Student: The target is a transcriptional regulator from Paenibacillus: MRLSQKSLEIACSILNYQNKRGMPPTVDEIRNFVGLRNRSTVYAHLKKLKEEGVVDWVSGESRTLNVLRSDFVVSEYARLLHEKRSDYIYK

The starting antibody Fv is: VH: EVQLVESGGGLIQPGGSLRLSCAASGLTLSDHDMHWVRQAPGKGLEWVSVLWDSGNTKYADSVKGRFTISRNNSKNTLYLQMNSLRAEDTAIYYCARELLHILDSWGQGTLVTVSS VL: DIQMTQSPSSVSASVGDRVTITCRASQGYSFLSAWYQQKPGKAPQLLIYAAKYLDSGVPPRFSGSGSGTDFTLTITSLQPEDFASYYCQQYFYGEGITFGGGTKVEIK

This is the structural model for those sequences.
């Protein structure tokens, strides 16, 4: 299973923020961090991540996002980086 | 092969202005998030600024309001406009391409010396 | 406010030595980290990403590890081409890139 780059960035931002602040980010904070214009776009990615078992949250409650599969997020980051680096290096 | 070549460094007095250029080949600048990173003589690396492929920008607090990052897509060239220069801005300035939160390609740098 | 403490600031070593460099974040932590090598008179080059993955072409004598606030770079058998400066990097969403202070690895 492969995450889109933006879905991956969102998952990374949740882990990164939790590690820095000791609490999960809000959807609006994520939107700003990953450069999206609309909260609905962030929610669409979060829904996909939840369907894949990567994140969960309490509906209607702020600051309840939780990354369930942090090792998967790290490995997907490495895979995507390797893939993109190969696309540019061979040119 | 990706190549980034900085130019425009030199000796300038405090309060002066200077524009750095970073000519890119092997990549299209507008497709990438691009950074300036500086290194004072004998010191470590300091992040300066980013220009995202969207055109949005961000700056380190130490340069905010004085430096402006930009690009010219037809020339495939990144710029750093530096105004109100101070002695602490003395450094080698590198441009770098970001790939997923890491700087995977760097230029060789251009030296800026701010001295009276 | 995030500070990166990289130690040691320098190390004197001989070819064949094991060298370990550490990087610590002052508060919070991020798994989004990298290590860079900078040879004298040259730009930095990516060495390790995501704490432990070697960039393409990096010899296996280099390794990275870490979690939480602590990250290490280890060279298991130092070679002449490894005498250089090494920098850790963290990425924090909302704050950007922060570098460690650097470690200069010198010939004894």

Nothing here rests on binding measurements; every structure and outcome is a prediction.

What does LC p.Tyr29Lys/p.Ser30Thr/p.Phe31Ile do, numbering each chain sequentially? LC Tyr29 and Ser30 hydrogen-bond to target Asn19 and Asn16, while LC Phe31 lies against target Cys12, Leu15 and Val74.

Tutor: It is predicted to impair binding. Both hydrogen bonds go, and LC Ile31 reaches only target Cys12, suggesting that this hydrophobic patch suits a broad ring. The start remains the template.

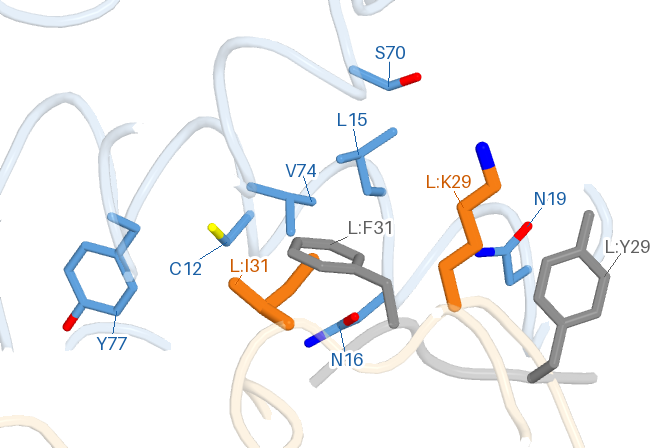
LC p.Phe31Ile/p.Tyr29Lys near target Cys12, Leu15 and Asn19, with old side chains gray, new ones orange and the target blue. Here and below, any dashes link polar atoms that lie close in one sampled model; the text goes by what most predictions agree on, which may be fewer bonds.

Student: And HC p.Leu99Phe/p.Ile102Val with LC p.Asp55Thr? HC Leu99 touches target Leu81, Lys84 and Arg85, HC Ile102 touches Leu81 too, and LC Asp55 salt-bridges that arginine.

Tutor: This probably comes out behind in the prediction. Neither HC replacement reaches target Leu81, and Arg85 loses its salt bridges, so hydrophobic cover and charge pairing may both suffer.

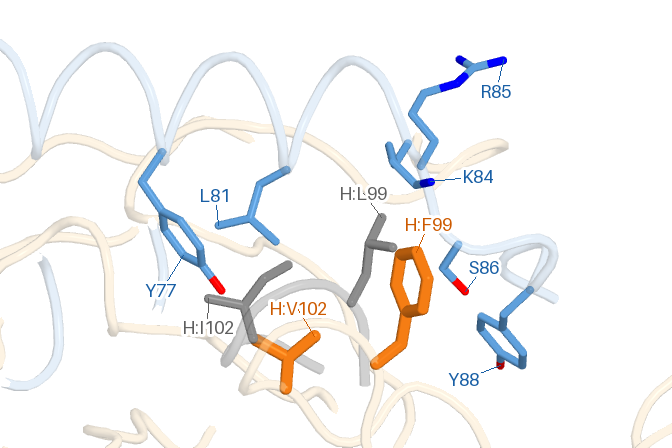
HC p.Leu99Phe/p.Ile102Val near target Leu81, Lys84 and Arg85.

Student: What about HC p.Leu100Trp with LC p.Phe92Ser/p.Tyr93Phe? HC Leu100 nestles among target Gln5, Leu80, Leu81 and Lys84. LC Phe92 touches target Lys20, and LC Tyr93 hydrogen-bonds to target Glu9's backbone and Asn16.

Tutor: The design underperforms in silico. HC Trp100 leaves target Gln5 and Leu80, perhaps too bulky for that spot. LC Ser92 bonds to target Asn16, but LC Phe93, lacking the hydroxyl, loses the Glu9 bond.

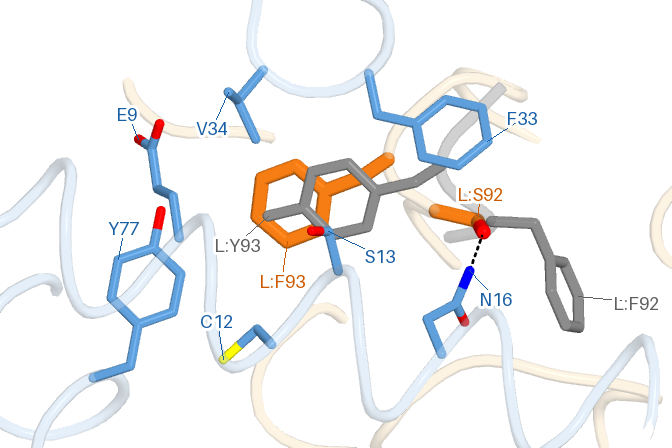
LC p.Tyr93Phe/p.Phe92Ser near target Glu9, Cys12 and Asn16.

Student: Suppose we take HC p.His32Phe/p.Ile102Pro with LC p.Asp55Glu? The old residues meet target Tyr88, Leu81 and Arg85, respectively.

Tutor: That is expected to reduce affinity. The Tyr88 contact and Arg85 salt bridge survive, but the binder shifts and HC Pro102 abandons target Leu81. Proline may distort the loop.

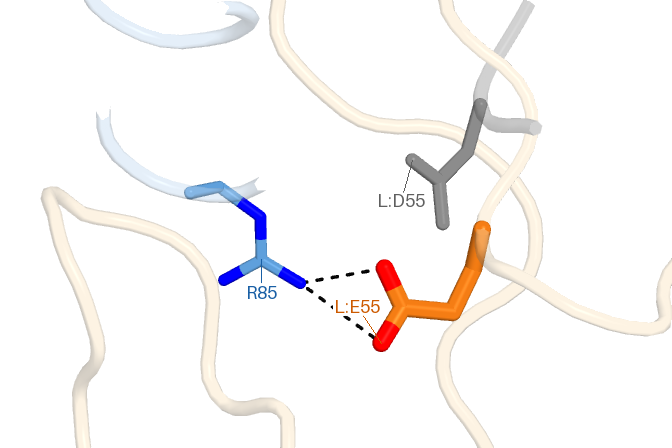
LC p.Asp55Glu beside target Arg85.

Student: How does LC p.Ser30Thr/p.Tyr93Glu fare? LC Ser30 bonds to target Asn16, and LC Tyr93's ring spans target Cys12, Ser13, Asn16 and Phe33.

Tutor: It is predicted to be damaging. LC Thr30 disengages, and LC Glu93 loses target Cys12 and the Glu9 bond. A carboxylate probably sits poorly near both Phe33 and acidic Glu9.

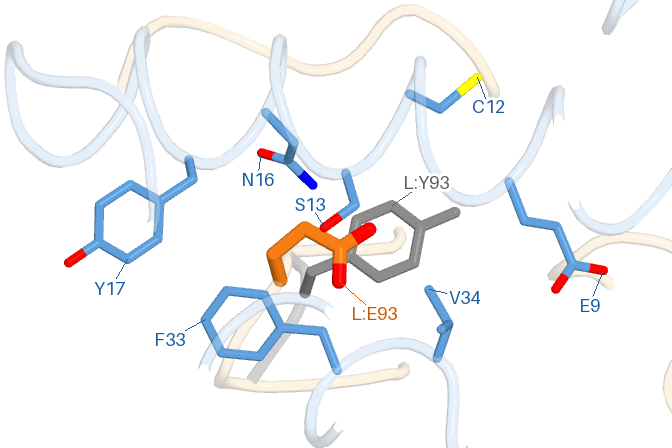
LC p.Tyr93Glu near target Glu9, Cys12 and Phe33.

Student: Consider HC p.Leu100Tyr with LC p.Tyr29Phe/p.Ser30Asp. Besides its hydrophobic contacts, HC Leu100 bonds through its backbone to target Tyr77; the LC pair bond to target Asn19 and Asn16.

Tutor: The prediction puts it behind. Those hydrogen bonds disappear, and HC Tyr100, like tryptophan, misses target Gln5 and Leu80. Neighboring HC Leu99 again loses its contacts, so a ring may crowd the loop.

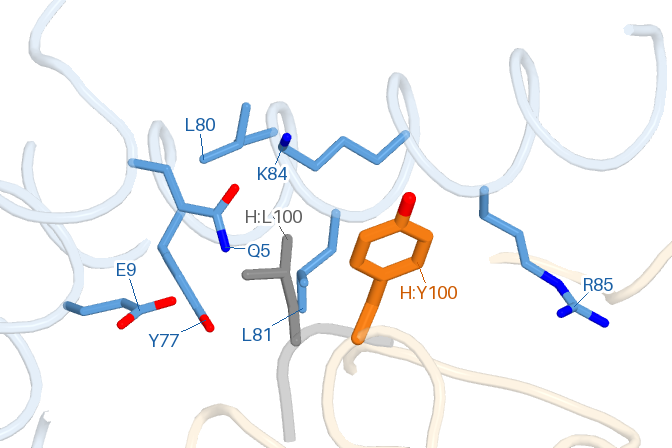
HC p.Leu100Tyr near target Gln5, Tyr77 and Leu80.

Student: What happens with HC p.Trp52Tyr and LC p.Lys52Ser/p.Tyr53Thr? Of these, only LC Tyr53 steadily touches the target, at Ala78.

Tutor: They are predicted to improve binding, and this becomes the template. LC Thr53 merely grazes target Ala78 and the others stay out of contact, so the contacts don't explain the gain.

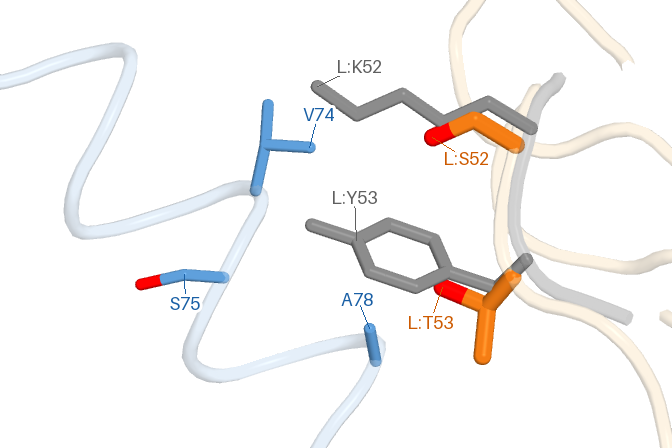
LC p.Tyr53Thr/p.Lys52Ser near target Val74, Ser75 and Ala78.

Student: And HC p.His32Asn with LC p.Phe92Gly? HC His32 now has no stable partner; LC Phe92 rests against target Lys20.

Tutor: Affinity is expected to fall. Neither replacement holds the target, the binder shifts, and LC Tyr91 loses its bond to target Asn16. Either swap could be responsible.

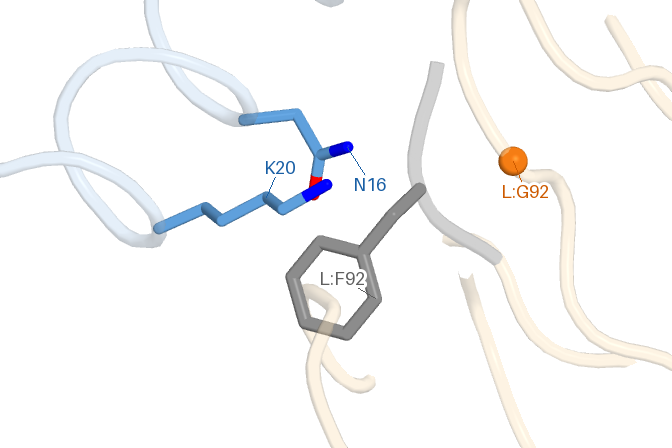
LC p.Phe92Gly near target Asn16 and Lys20.

Student: What of HC p.Leu27Arg with LC p.Ala50His? HC Leu27 makes no lasting contact, while LC Ala50 sits against target Tyr77 and Ala78.

Tutor: In silico, this underperforms. HC Arg27 bonds to target Lys91's backbone and LC His50 keeps alanine's partners. The contacts reveal little, though histidine may be cramped against the helix.

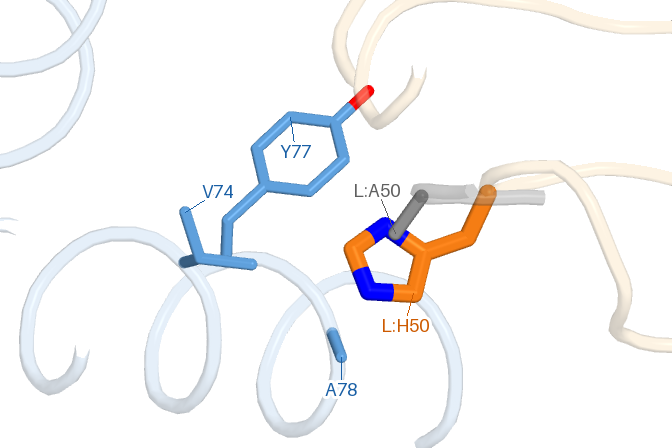
LC p.Ala50His near target Tyr77 and Ala78.

Student: Take HC p.His101Phe with LC p.Tyr29Ser/p.Tyr49Trp. HC His101 brushes target Tyr77, LC Tyr29 bonds to target Asn19, and LC Tyr49 covers target Leu81 and His82.

Tutor: The combination is predicted to impair binding. HC Phe101 engages target Glu9, Cys12 and Tyr77, LC Ser29 switches to target Asn16, and LC Trp49 adds target Ala78. However, HC Asp33 approaches target Glu9, and repulsion may offset the added packing.

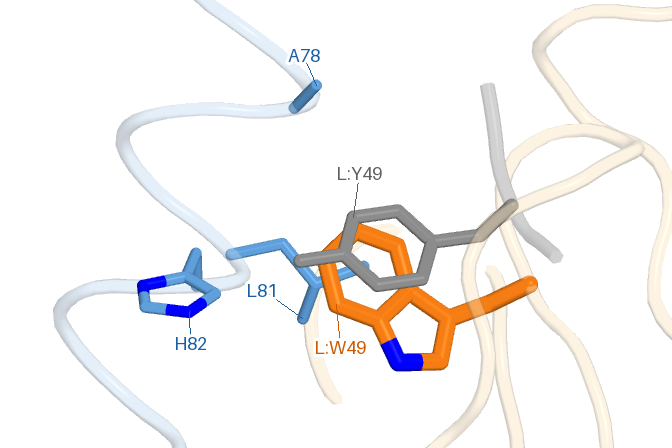
LC p.Tyr49Trp near target Ala78, Leu81 and His82.

Student: What if HC p.His101Phe accompanies LC p.Phe92Gly? The old residues skim target Tyr77 and lean on target Lys20, respectively.

Tutor: This pairing outperforms in silico and becomes the template. HC Phe101 settles among target Glu9, Cys12, Phe33 and Tyr77, a plausible home for a nonpolar ring. LC Gly92 makes little contact but may give it room. HC Tyr52 also meets target Val34 and Gly35. Each swap previously came out behind in other company, so context seems to matter.

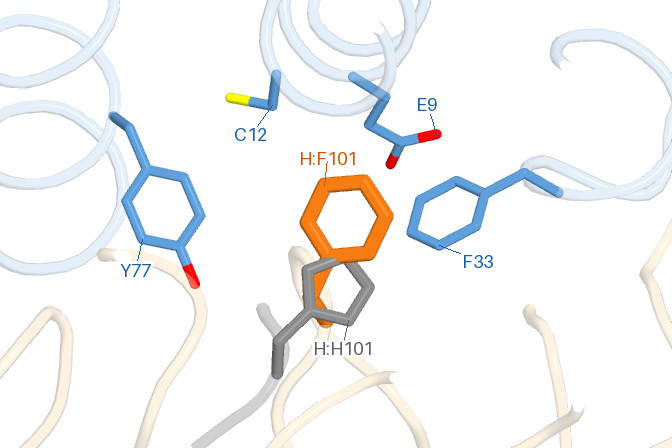
HC p.His101Phe among target Glu9, Cys12, Phe33 and Tyr77.

Student: How about HC p.Phe101Ile with LC p.Gln27Tyr? HC Phe101 occupies that site, and LC Gln27 touches target Lys20.

Tutor: It falls far behind in the prediction. LC Tyr27 adds target Asn16, but HC Ile101 reaches only target Tyr77 and Leu81, and HC Glu98 nears like-charged target Glu9. Hydrophobicity without the ring's shape appears insufficient.

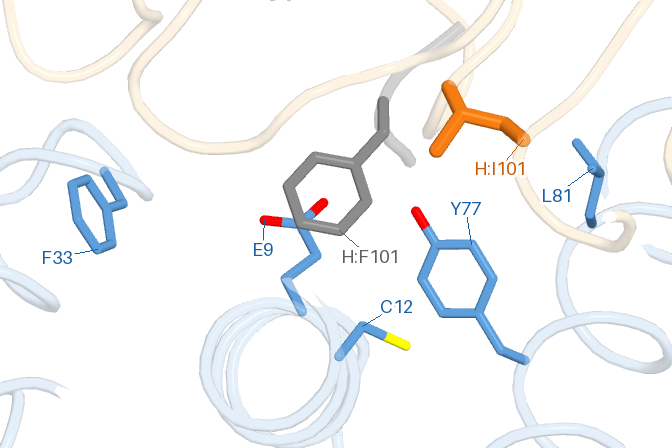
HC p.Phe101Ile near target Cys12, Phe33, Tyr77 and Leu81.

Student: And LC p.Tyr29Arg/p.Asp55Leu? LC Tyr29 now only grazes target Asn19; LC Asp55 salt-bridges target Arg85.

Tutor: They are expected to reduce affinity sharply. LC Arg29 bonds to target Asn19 through its backbone, while LC Leu55 touches target Arg85 but cannot balance its charge, a likely cost.

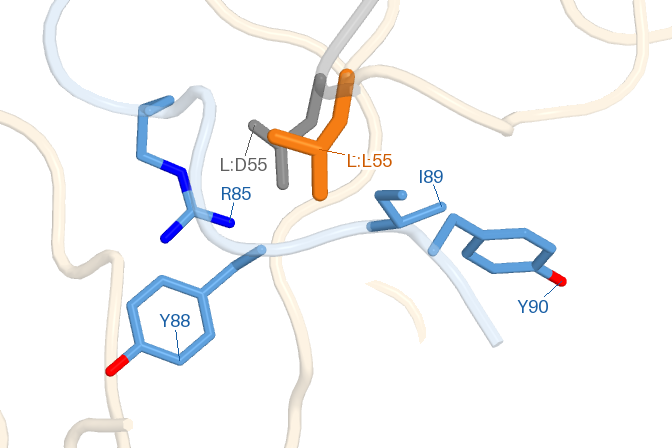
LC p.Asp55Leu near target Arg85, Tyr88 and Ile89.

Student: What comes of HC p.Tyr52Ser with LC p.Ala50Tyr? HC Tyr52 lies against target Val34 and Gly35, LC Ala50 against target Tyr77 and Ala78.

Tutor: This is predicted to be very damaging. No reliable binding arrangement emerges, so there are no contacts to interpret. Removing one ring and forcing another into a tight spot could each contribute.

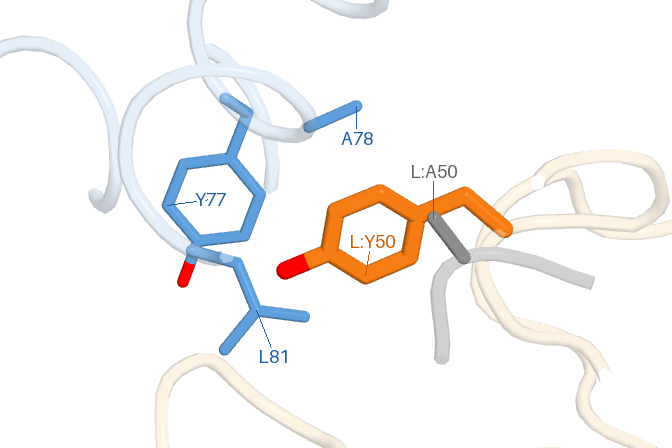
LC p.Ala50Tyr near target Tyr77, Ala78 and Leu81.

Student: What about HC p.Asn56Val with LC p.Gly94Glu? The old residues hydrogen-bond to target Leu36's backbone and target Asn32, respectively.

Tutor: These are expected to enhance affinity, giving a new template. HC Val56 rests against target Gly35 and Arg37, and LC Glu94 salt-bridges target Arg21. Packing and charge pairing plausibly outweigh the lost hydrogen bonds.

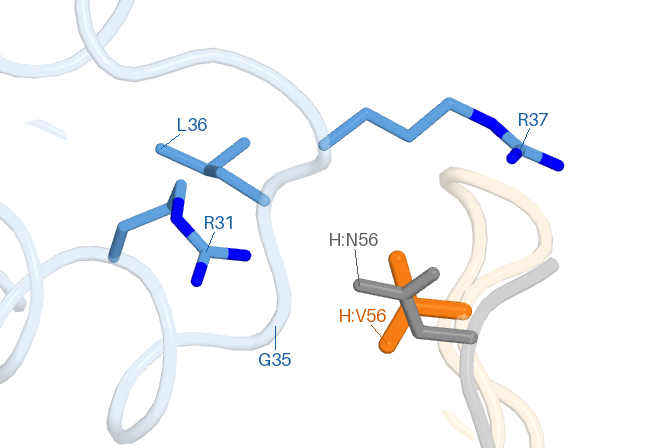
HC p.Asn56Val near target Gly35, Leu36 and Arg37.

Student: And HC p.Tyr52Trp/p.Phe101His/p.Ile102Ala? The old residues cover target Val34 and Gly35, the Cys12–Phe33 site, and Leu81, respectively.

Tutor: The design underperforms badly in silico, and the binder shifts. HC Trp52 keeps its partners. HC His101 bonds to target Tyr77 but loses Cys12 and Phe33, and HC Ala102 disengages. Lost hydrophobic packing is the likely cause.

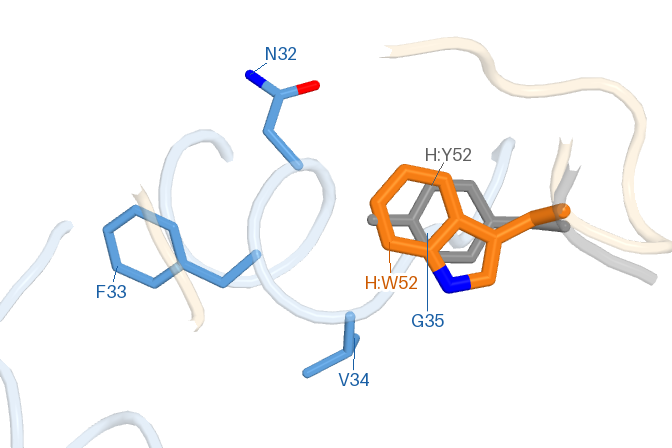
HC p.Tyr52Trp near target Val34 and Gly35.

Student: What does HC p.Ile102Ala do with LC p.Glu94Gly? The old residues touch target Leu81 and salt-bridge target Arg21, respectively.

Tutor: It is predicted to impair binding. HC Ala102 scarcely reaches target Leu81 and the salt bridge vanishes; both losses may matter.

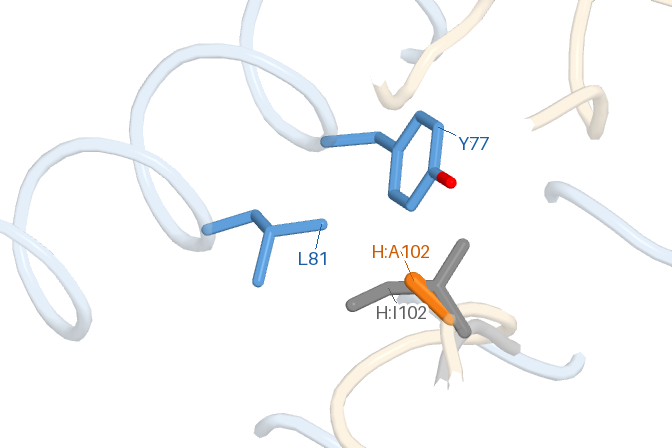
HC p.Ile102Ala near target Tyr77 and Leu81.

Student: Which design is best overall?

Tutor: The standing template, with HC p.Trp52Tyr/p.Asn56Val/p.His101Phe and LC p.Lys52Ser/p.Tyr53Thr/p.Phe92Gly/p.Gly94Glu. It comes out far ahead of the start in the prediction, with a confidently modelled interface: VH: EVQLVESGGGLIQPGGSLRLSCAASGLTLSDHDMHWVRQAPGKGLEWVSVLYDSGVTKYADSVKGRFTISRNNSKNTLYLQMNSLRAEDTAIYYCARELLFILDSWGQGTLVTVSS VL: DIQMTQSPSSVSASVGDRVTITCRASQGYSFLSAWYQQKPGKAPQLLIYAASTLDSGVPPRFSGSGSGTDFTLTITSLQPEDFASYYCQQYGYEEGITFGGGTKVEIK

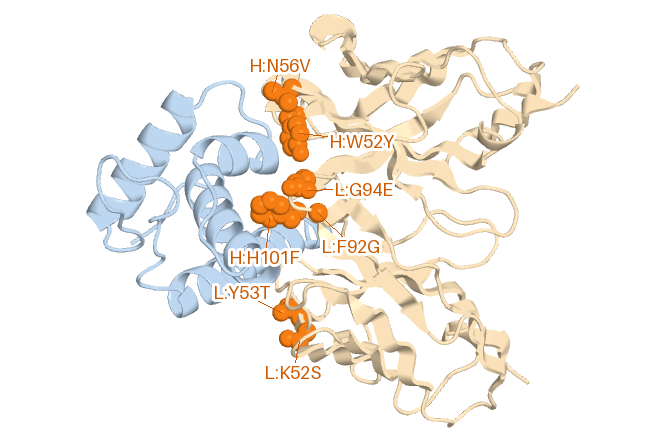
The final complex, target pale blue and binder pale orange, with changed side chains as orange spheres.

Student: So what does this target want?

Tutor: The predictions favor aromatic rings at HC 101, LC 31 and LC 93, around target Cys12, Phe33 and Tyr77, and aliphatic HC Leu99, Leu100 and Ile102 around target Leu81. They favor acidic partners for the target's arginines: LC Asp55 and HC Asp104 for Arg85, and LC Glu94 for Arg21. HC Tyr52 and Val56 suit the target loop around Gly35, and LC Gly92 works alongside HC Phe101.

They disfavor rings at HC 100 or LC 50, shrinking HC 102, neutralizing LC 55, and bringing acids near target Glu9. Because the swaps come in groups, each preference remains an inference.